Scientist: The target is a type IV restriction endonuclease Mrr domain-containing protein from Pseudomonadota, possibly just one domain of it.

Target sequence: MVLEQIDGVIELNGQIHLVEMKWLNSPVGMAEFTPHLYRLFSRTDAHGIFIATNGYTDAVMTECRNILNKKTMFLCSLHEFVMLLQRQGDLVEFLKRKSAAASIDKNPFLEILF

Starting binder, a 70-residue minibinder: MSEALKILFEMVREDEPEENSFASIVMFLYGSYKILQNPNLTEEEVKEIFKKGRELAKANKDQFEKVIKQ

Predicted complex (target, then binder):
């Protein structure tokens, strides 16, 4: 797909977030997830954000939990982002709450709906 | 890829030829979300979804541009 990957950077309060979005017809597997991890671990100061249209495999979800001891990252569903957009929710607050769930509660999958 | 998703992608590409524009991303996210919930939508229903996606892009543009860096 022409739009199967979008990469970006968000900076909030001096914290860099590496963002990856994938438009896949199937759940994101390790083959698609691993390049993002490589980019994330190449920077000591970066947090990770991954967004997928069709969810993630169990292998990806397990690996994400395992790396939280070394890196803060979180996973977003299409549902979360669409709800944020429809309600015109506070993007800064969304990012803060997702990051806290990942870093403090070790839950990178917490779905936050405004 | 379902026929509804193909129709959506064609409509968005015609309206927003620049790939990865904020508007095209929002229309793809919203449209994909609605179509995945009901893959048997008619073309007219997909057209309504496309229009709503475009409205969402406009409504959120100012906030998102303040946070996103290139």
């Amino acid at each position: 797909m022409v739009l199967e990957q979008i990469d970006g950077v968000i900076e909030l309060n001096g914290q860099i977030h590496l963002v990856e979005m994938k438009w896949l017809n199937s759940p994101v597997g390790m083959a698609e997830f691993t390049p993002h991890l490589y980019r994330l671990f190449s920077r000591t100061d970066a947090h990770g954000i991954f967004i997928a249209t069709n969810g993630y495999t169990d292998a990806v979800m397990t690996e994400c939990r395992n790396i939280l001891n070394k890196k803060t990252m979180f996973l977003c569903s299409l549902h979360e982002f669409v709800m944020l957009l429809q309600r015109q929710g506070d993007l800064v607050e969304f990012l803060k709450r997702k990051s806290a769930a990942a870093s403090i509660d070790k839950n990178p999958f917490l779905e936050i709906l405004f | 890829m379902s026929e509804a998703l193909k129709i959506l992608f064609e409509m968005v590409r015609e309206d927003e030829p620049e790939e990865n524009s904020f508007a095209s991303i929002v229309m793809f996210l919203y449209g994909s979300y609605k179509i995945l919930q009901n893959p048997n939508l008619t073309e007219e229903e997909v057209k309504e979804i496309f229009k709503k996606g475009r409205e969402l892009a406009k409504a959120n543009k100012d906030q998102f541009e303040k946070v996103i860096k290139q």

Where does it sit?

Colleague: On a largely hydrophobic site formed by target strands carrying Ile6 and Trp23, the helix around Phe81 and Leu85, and the turn leading to Leu91. Structures and binding outcomes here are computer predictions, not measurements. Each step is compared with the reference, the best design so far, and its swaps are kept only if it ranks higher.

Scientist: What does L29A, in the binder's second helix, do?

Colleague: It ranks higher and becomes the reference. Leu29 lies against target Trp23, Leu78 and Phe81, while alanine keeps only Phe81. Binder Ile25 now reaches Phe81 too, and binder Phe9 meets target Glu4. The smaller side chain may let the helix settle closer.

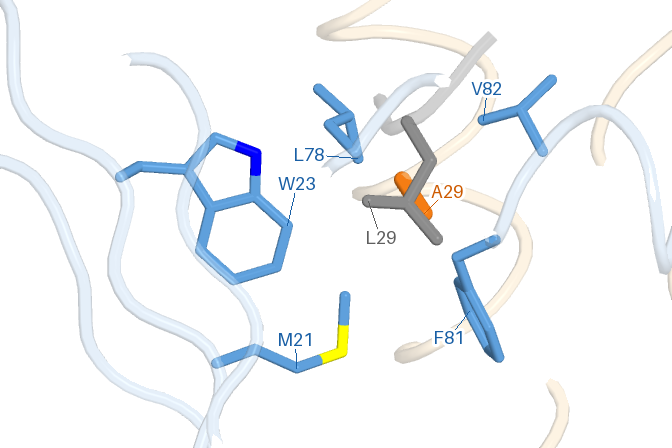
L29A beside target Met21, Trp23, Leu78, Phe81 and Val82, with the old side chain gray, the new one orange and the target blue. Throughout, dashed lines are the polar contacts of just the one model drawn; the discussion ignores those that don't recur across predictions.

Scientist: And L36P in the second helix, with L56I and A59N in the third?

Colleague: Predicted binding is stronger, so all three carry forward. Proline gives up Leu36's contact with target Thr53, and Ile56 keeps target Leu85 and Gln86. Asn59 rests against target Gln88, which alanine only grazes. That polar neighbour may suit asparagine, but no swap is isolated.

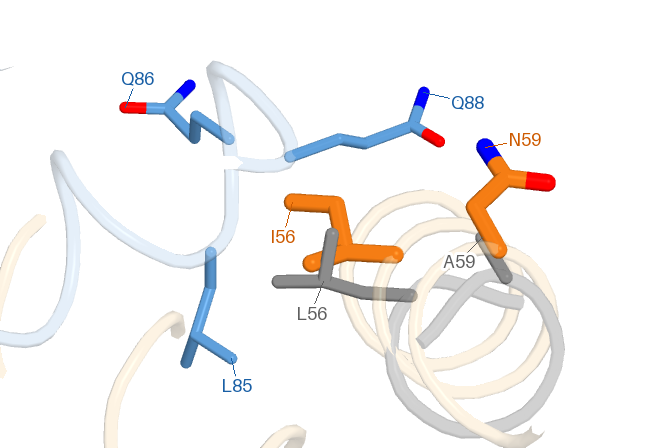
L56I and A59N near target Leu85, Gln86 and Gln88.

Scientist: What about the loop swap N20E, with V26F and I56V?

Colleague: That ranks far lower. Glu20 loses asparagine's contact with target Ile6. Phe26 and Val56 keep their predecessors' partners, including target Leu85, but binder Ala29 leaves target Phe81. Possibly the bulky ring props the second helix away.

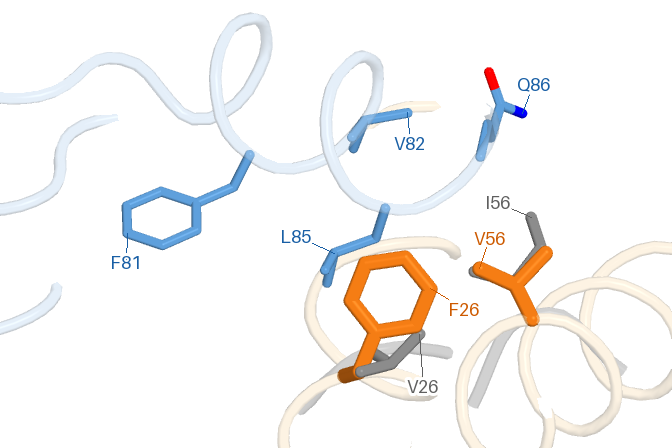
I56V and V26F with target Phe81, Val82, Leu85 and Gln86.

Scientist: How do F9M, F28N and Q63N fare, one in each helix?

Colleague: Predicted binding is weaker, and the pose shifts. Met9 gains contact with target Trp23, while Asn28 nearly loses the contact phenylalanine has there. Gln63 hydrogen-bonds to the target backbone at Gly89 and Leu91, but the shorter asparagine keeps only the Gly89 bond. Either loss could matter.

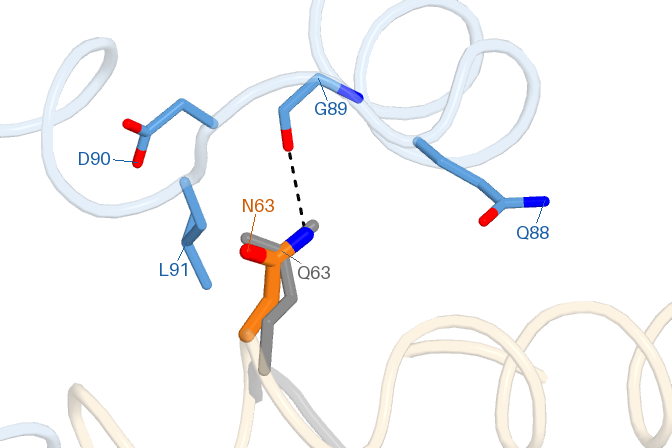
Q63N beside target Gln88, Gly89, Asp90 and Leu91.

Scientist: And Y33N alone, in the second helix?

Colleague: It ranks lower. Tyrosine spreads across target Leu78, His79, Val82 and Met83 and hydrogen-bonds to His79. Asparagine retains just Val82, and a new bond from binder Ser32 to target Trp23 doesn't compensate. This patch seems to need the ring's reach.

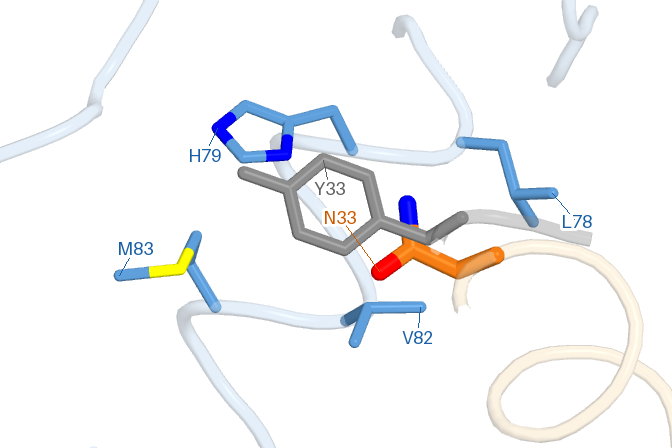
Y33N against target Leu78, His79, Val82 and Met83.

Scientist: What happens with F9L, F22H and V26F?

Colleague: Predicted binding is much weaker. Leu9 trades a faint contact with target Trp23 for Leu3, and His22 loses a faint one with target Leu85. Phe26 stays on Leu85, but binder Ala29 again leaves target Phe81. That repeat points toward crowding at position 26, without proving it.

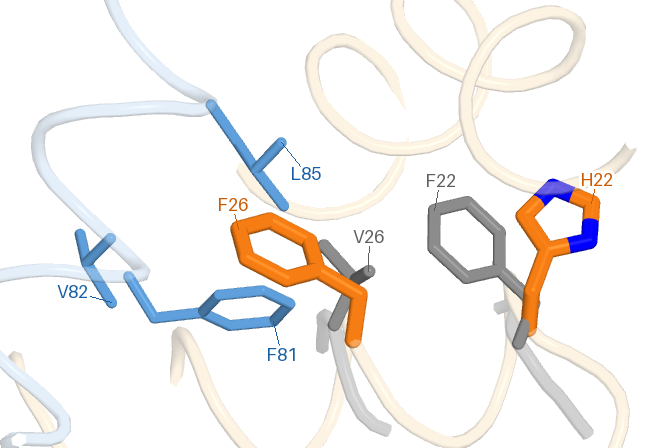
V26F and F22H near target Phe81, Val82 and Leu85.

Scientist: And F22L with Q63I?

Colleague: The pair ranks far lower, with no reliable placement on the target. In the reference, Phe22 only brushes target Leu85, whereas Gln63 bonds to the target's Gly89 and Leu91 backbone. Isoleucine's side chain cannot make those bonds, a plausible cause, though Phe22 might also support the binder's fold.

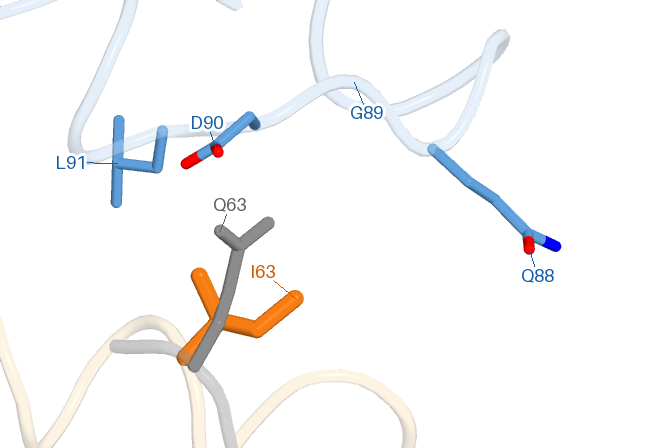
Q63I with target Gln88, Gly89, Asp90 and Leu91.

Scientist: What does M1F do, at the binder's tip?

Colleague: It ranks far lower, and the complex becomes uncertain. Met1 lies against target Leu3. A rigid ring may fit worse than flexible methionine, but that small contact doesn't explain so large a drop.

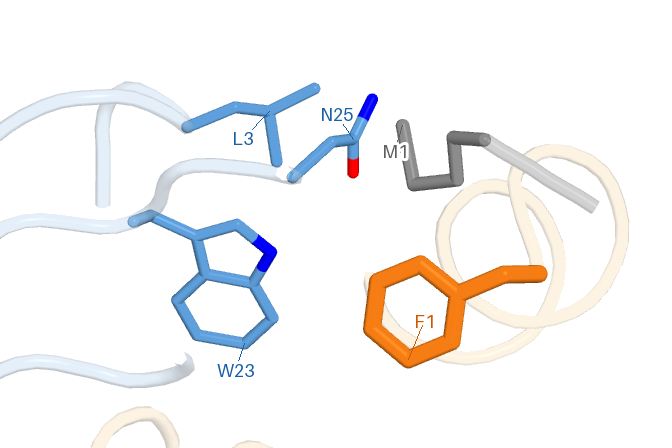
M1F, laid onto the reference pose, near target Leu3, Trp23 and Asn25.

Scientist: How about R13K, A29L and N60Q, spread over the three helices?

Colleague: Predicted binding is far weaker, with no trustworthy pose. In the reference, Arg13 grazes target Met1, Ala29 touches target Phe81, and Asn60 bonds to the backbone of target Leu85. Restoring leucine undoes an earlier gain, and the longer glutamine may misplace its amide.

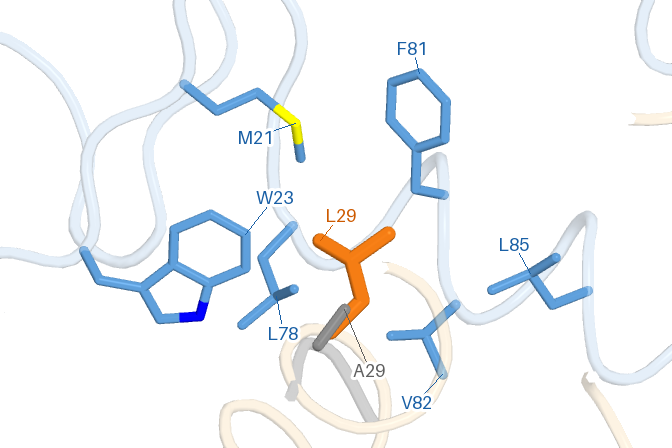
A29L among target Met21, Trp23, Leu78, Phe81, Val82 and Leu85.

Scientist: And F28K, with F64D and I68L toward the binder's C-terminus?

Colleague: Together they rank far lower, and the binder finds no convincing position. Phe28 normally covers target Trp23, Phe64 meets target Leu85 and Leu91, and Ile68 skims target Val9. Putting charges against those hydrophobic surfaces is probably costly, since burial strips away their water.

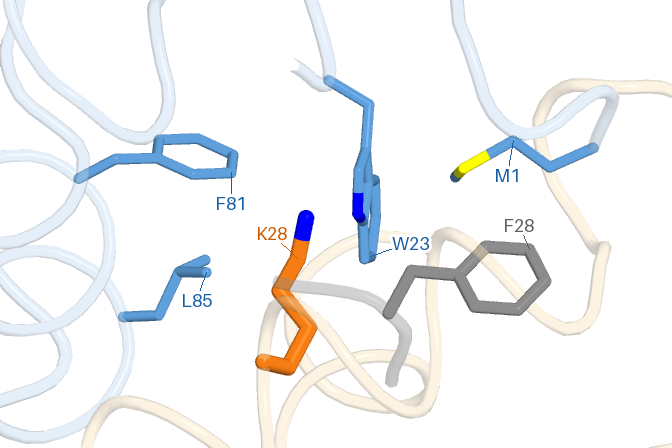
F28K, overlaid on the reference pose, with target Met1, Trp23, Phe81 and Leu85.

Scientist: What comes of R13K, F28M and N60M?

Colleague: Much weaker predicted binding, without a dependable pose. Lysine keeps Arg13's charge, and Met28 stays hydrophobic where phenylalanine meets target Trp23. Met60, however, cannot reproduce asparagine's hydrogen bond to target Leu85. That is a reasonable suspect, though R13K also appears in both poorly ranked designs that change Asn60.

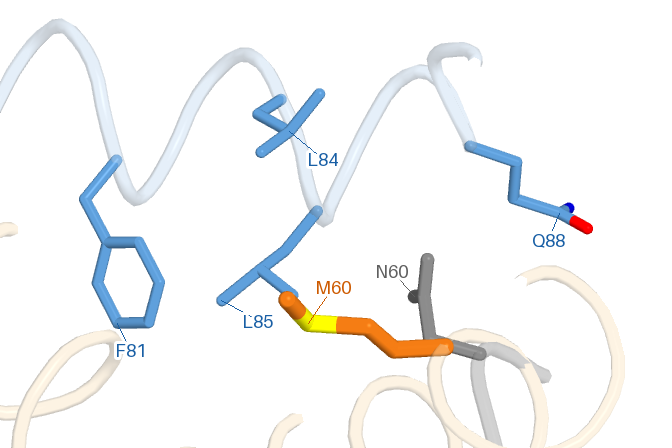
N60M, placed on the reference pose, beside target Phe81, Leu84, Leu85 and Gln88.

Scientist: And S24N, I25A and S32I, all in the second helix?

Colleague: This ranks far lower. Position 24 has no lasting target contact either way. Ala25 exchanges isoleucine's partners, target Ile6 and Phe81, for Met21 and Trp23. Ile32 adds target Thr53 and Leu78 to serine's Trp23, while binder Ala29 loses Phe81. Moving bulk along the helix may unseat it.

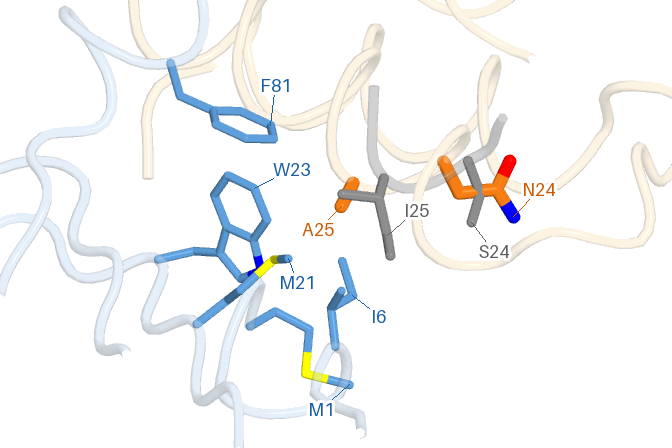
I25A and S24N near target Met1, Ile6, Met21, Trp23 and Phe81.

Scientist: What about S24K with F28M?

Colleague: It ranks higher, giving a new reference. Lys24, like serine, stays clear of the target. Met28 keeps target Trp23 and adds Glu4. Binder Arg13 now forms a salt bridge with Glu4, and binder Ser32 hydrogen-bonds to Trp23. Flexible methionine may make room for these, and the earlier drop with F28M more likely reflects its companions.

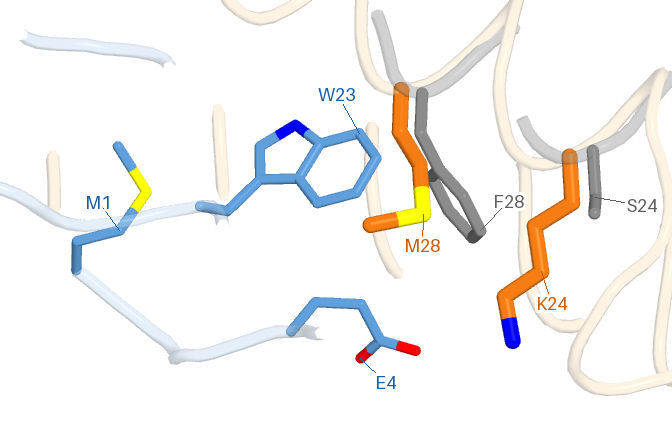
F28M and S24K with target Met1, Glu4 and Trp23.

Scientist: And K6R in the first helix, with K66A and V67L in the third?

Colleague: Predicted binding is weaker. Positions 6 and 66 stay off the target. Val67 touches target Ile10 and makes a backbone hydrogen bond with Glu11, whereas Leu67 here meets Leu91 instead. Binder Phe64 loses target Leu85 and Leu91, and binder Lys69 loses its backbone bond to target Val9. The tail appears to loosen from the strand.

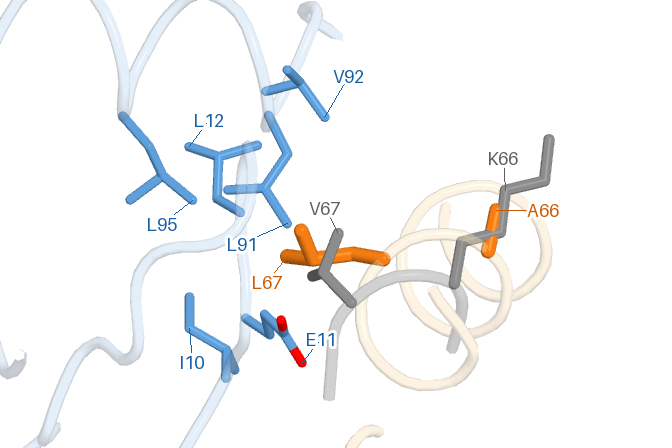
V67L and K66A near target Ile10, Glu11, Leu12, Leu91, Val92 and Leu95.

Scientist: How do K52E and N60Q do, both in the third helix?

Colleague: They rank far lower. Neither lysine nor glutamate at 52 holds a target contact. Gln60 still touches target Leu85 but loses the backbone hydrogen bond, and binder Val67 loses its bond to target Glu11. Every Asn60 replacement so far accompanies a large drop, suggesting its length and amide both matter.

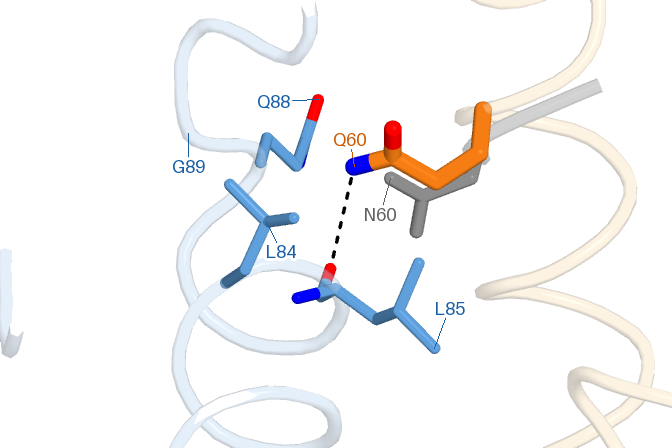
N60Q beside target Leu84, Leu85, Gln88 and Gly89.

Scientist: And N20D, K24E and I25A?

Colleague: Predicted binding is far weaker, and the binder shifts. Asp20 leaves target Ile6, Glu24 stays out of contact, and Ala25 merely brushes target Ile6 and Trp23, losing Phe81. Binder Arg13's salt bridge goes too. Alanine again seems too small, and the added negative charge may repel target Glu4 and Asp7.

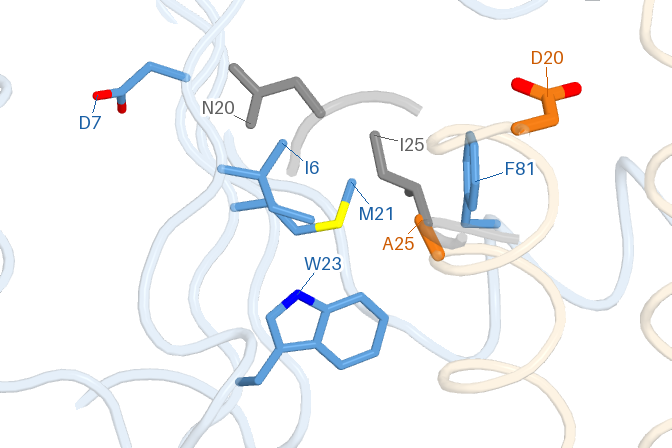
I25A and N20D with target Ile6, Asp7, Met21, Trp23 and Phe81.

Scientist: What about I25L and V67L, with K69P in the tail?

Colleague: That ranks higher and becomes the reference. Leu25 keeps target Ile6 and Phe81 and adds Met21. Leu67 retains Ile10 and the Glu11 backbone bond while reaching target Leu12, Leu91, Val92 and Leu95, though binder Phe64 leaves Leu85 and Leu91. Pro69 gives up lysine's Glu11 salt bridge and Val9 backbone bond, but lies along target Val9, Ile10, Glu11 and Ile16. Since V67L also appears in a lower-ranked step, its value probably depends on context, perhaps proline stiffening the tail.

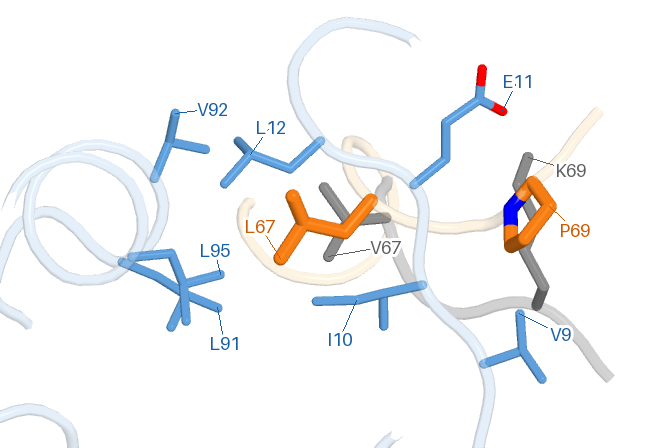
V67L and K69P against target Val9, Ile10, Glu11, Leu12, Leu91, Val92 and Leu95.

Scientist: Which design is best overall?

Colleague: That one, which ranks far above the start and has a confidently predicted interface. It carries S24K, I25L, F28M, L29A, L36P, L56I, A59N, V67L and K69P.

Final sequence: MSEALKILFEMVREDEPEENSFAKLVMMAYGSYKIPQNPNLTEEEVKEIFKKGREIAKNNKDQFEKLIPQ

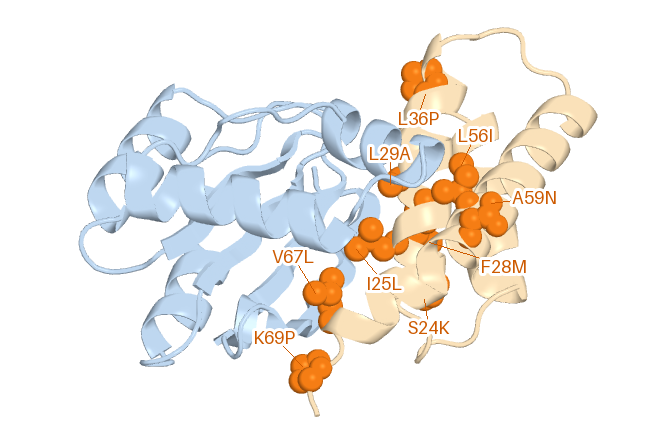
The final complex, with the target pale blue, the binder pale orange and side chains that differ from the start as orange spheres.

Scientist: So what does this target want from a binder?

Colleague: The predictions favor hydrophobic side chains of well-matched size along the binder's second helix: leucine at 25 over target Ile6, Met21 and Phe81, valine at 26 against Leu85, methionine at 28 on Trp23, and little alanine at 29. Binder Tyr33 supplies a broad ring and a hydrogen bond to target His79.

They also favor binder Asn60 and Gln63 bonding to the target backbone, and binder Arg13 pairing with target Glu4. At the tail, they favor Leu67 filling the hydrophobic patch around target Leu91, with Pro69 along the neighbouring strand.

They disfavor bulk at binder positions 26 and 29, shrinking 25 or 33, charges at 28 or 64, phenylalanine at 1, and replacing the amides at 60 and 63. Only L29A, Y33N and M1F are assessed alone, so the other preferences are inferred from combinations.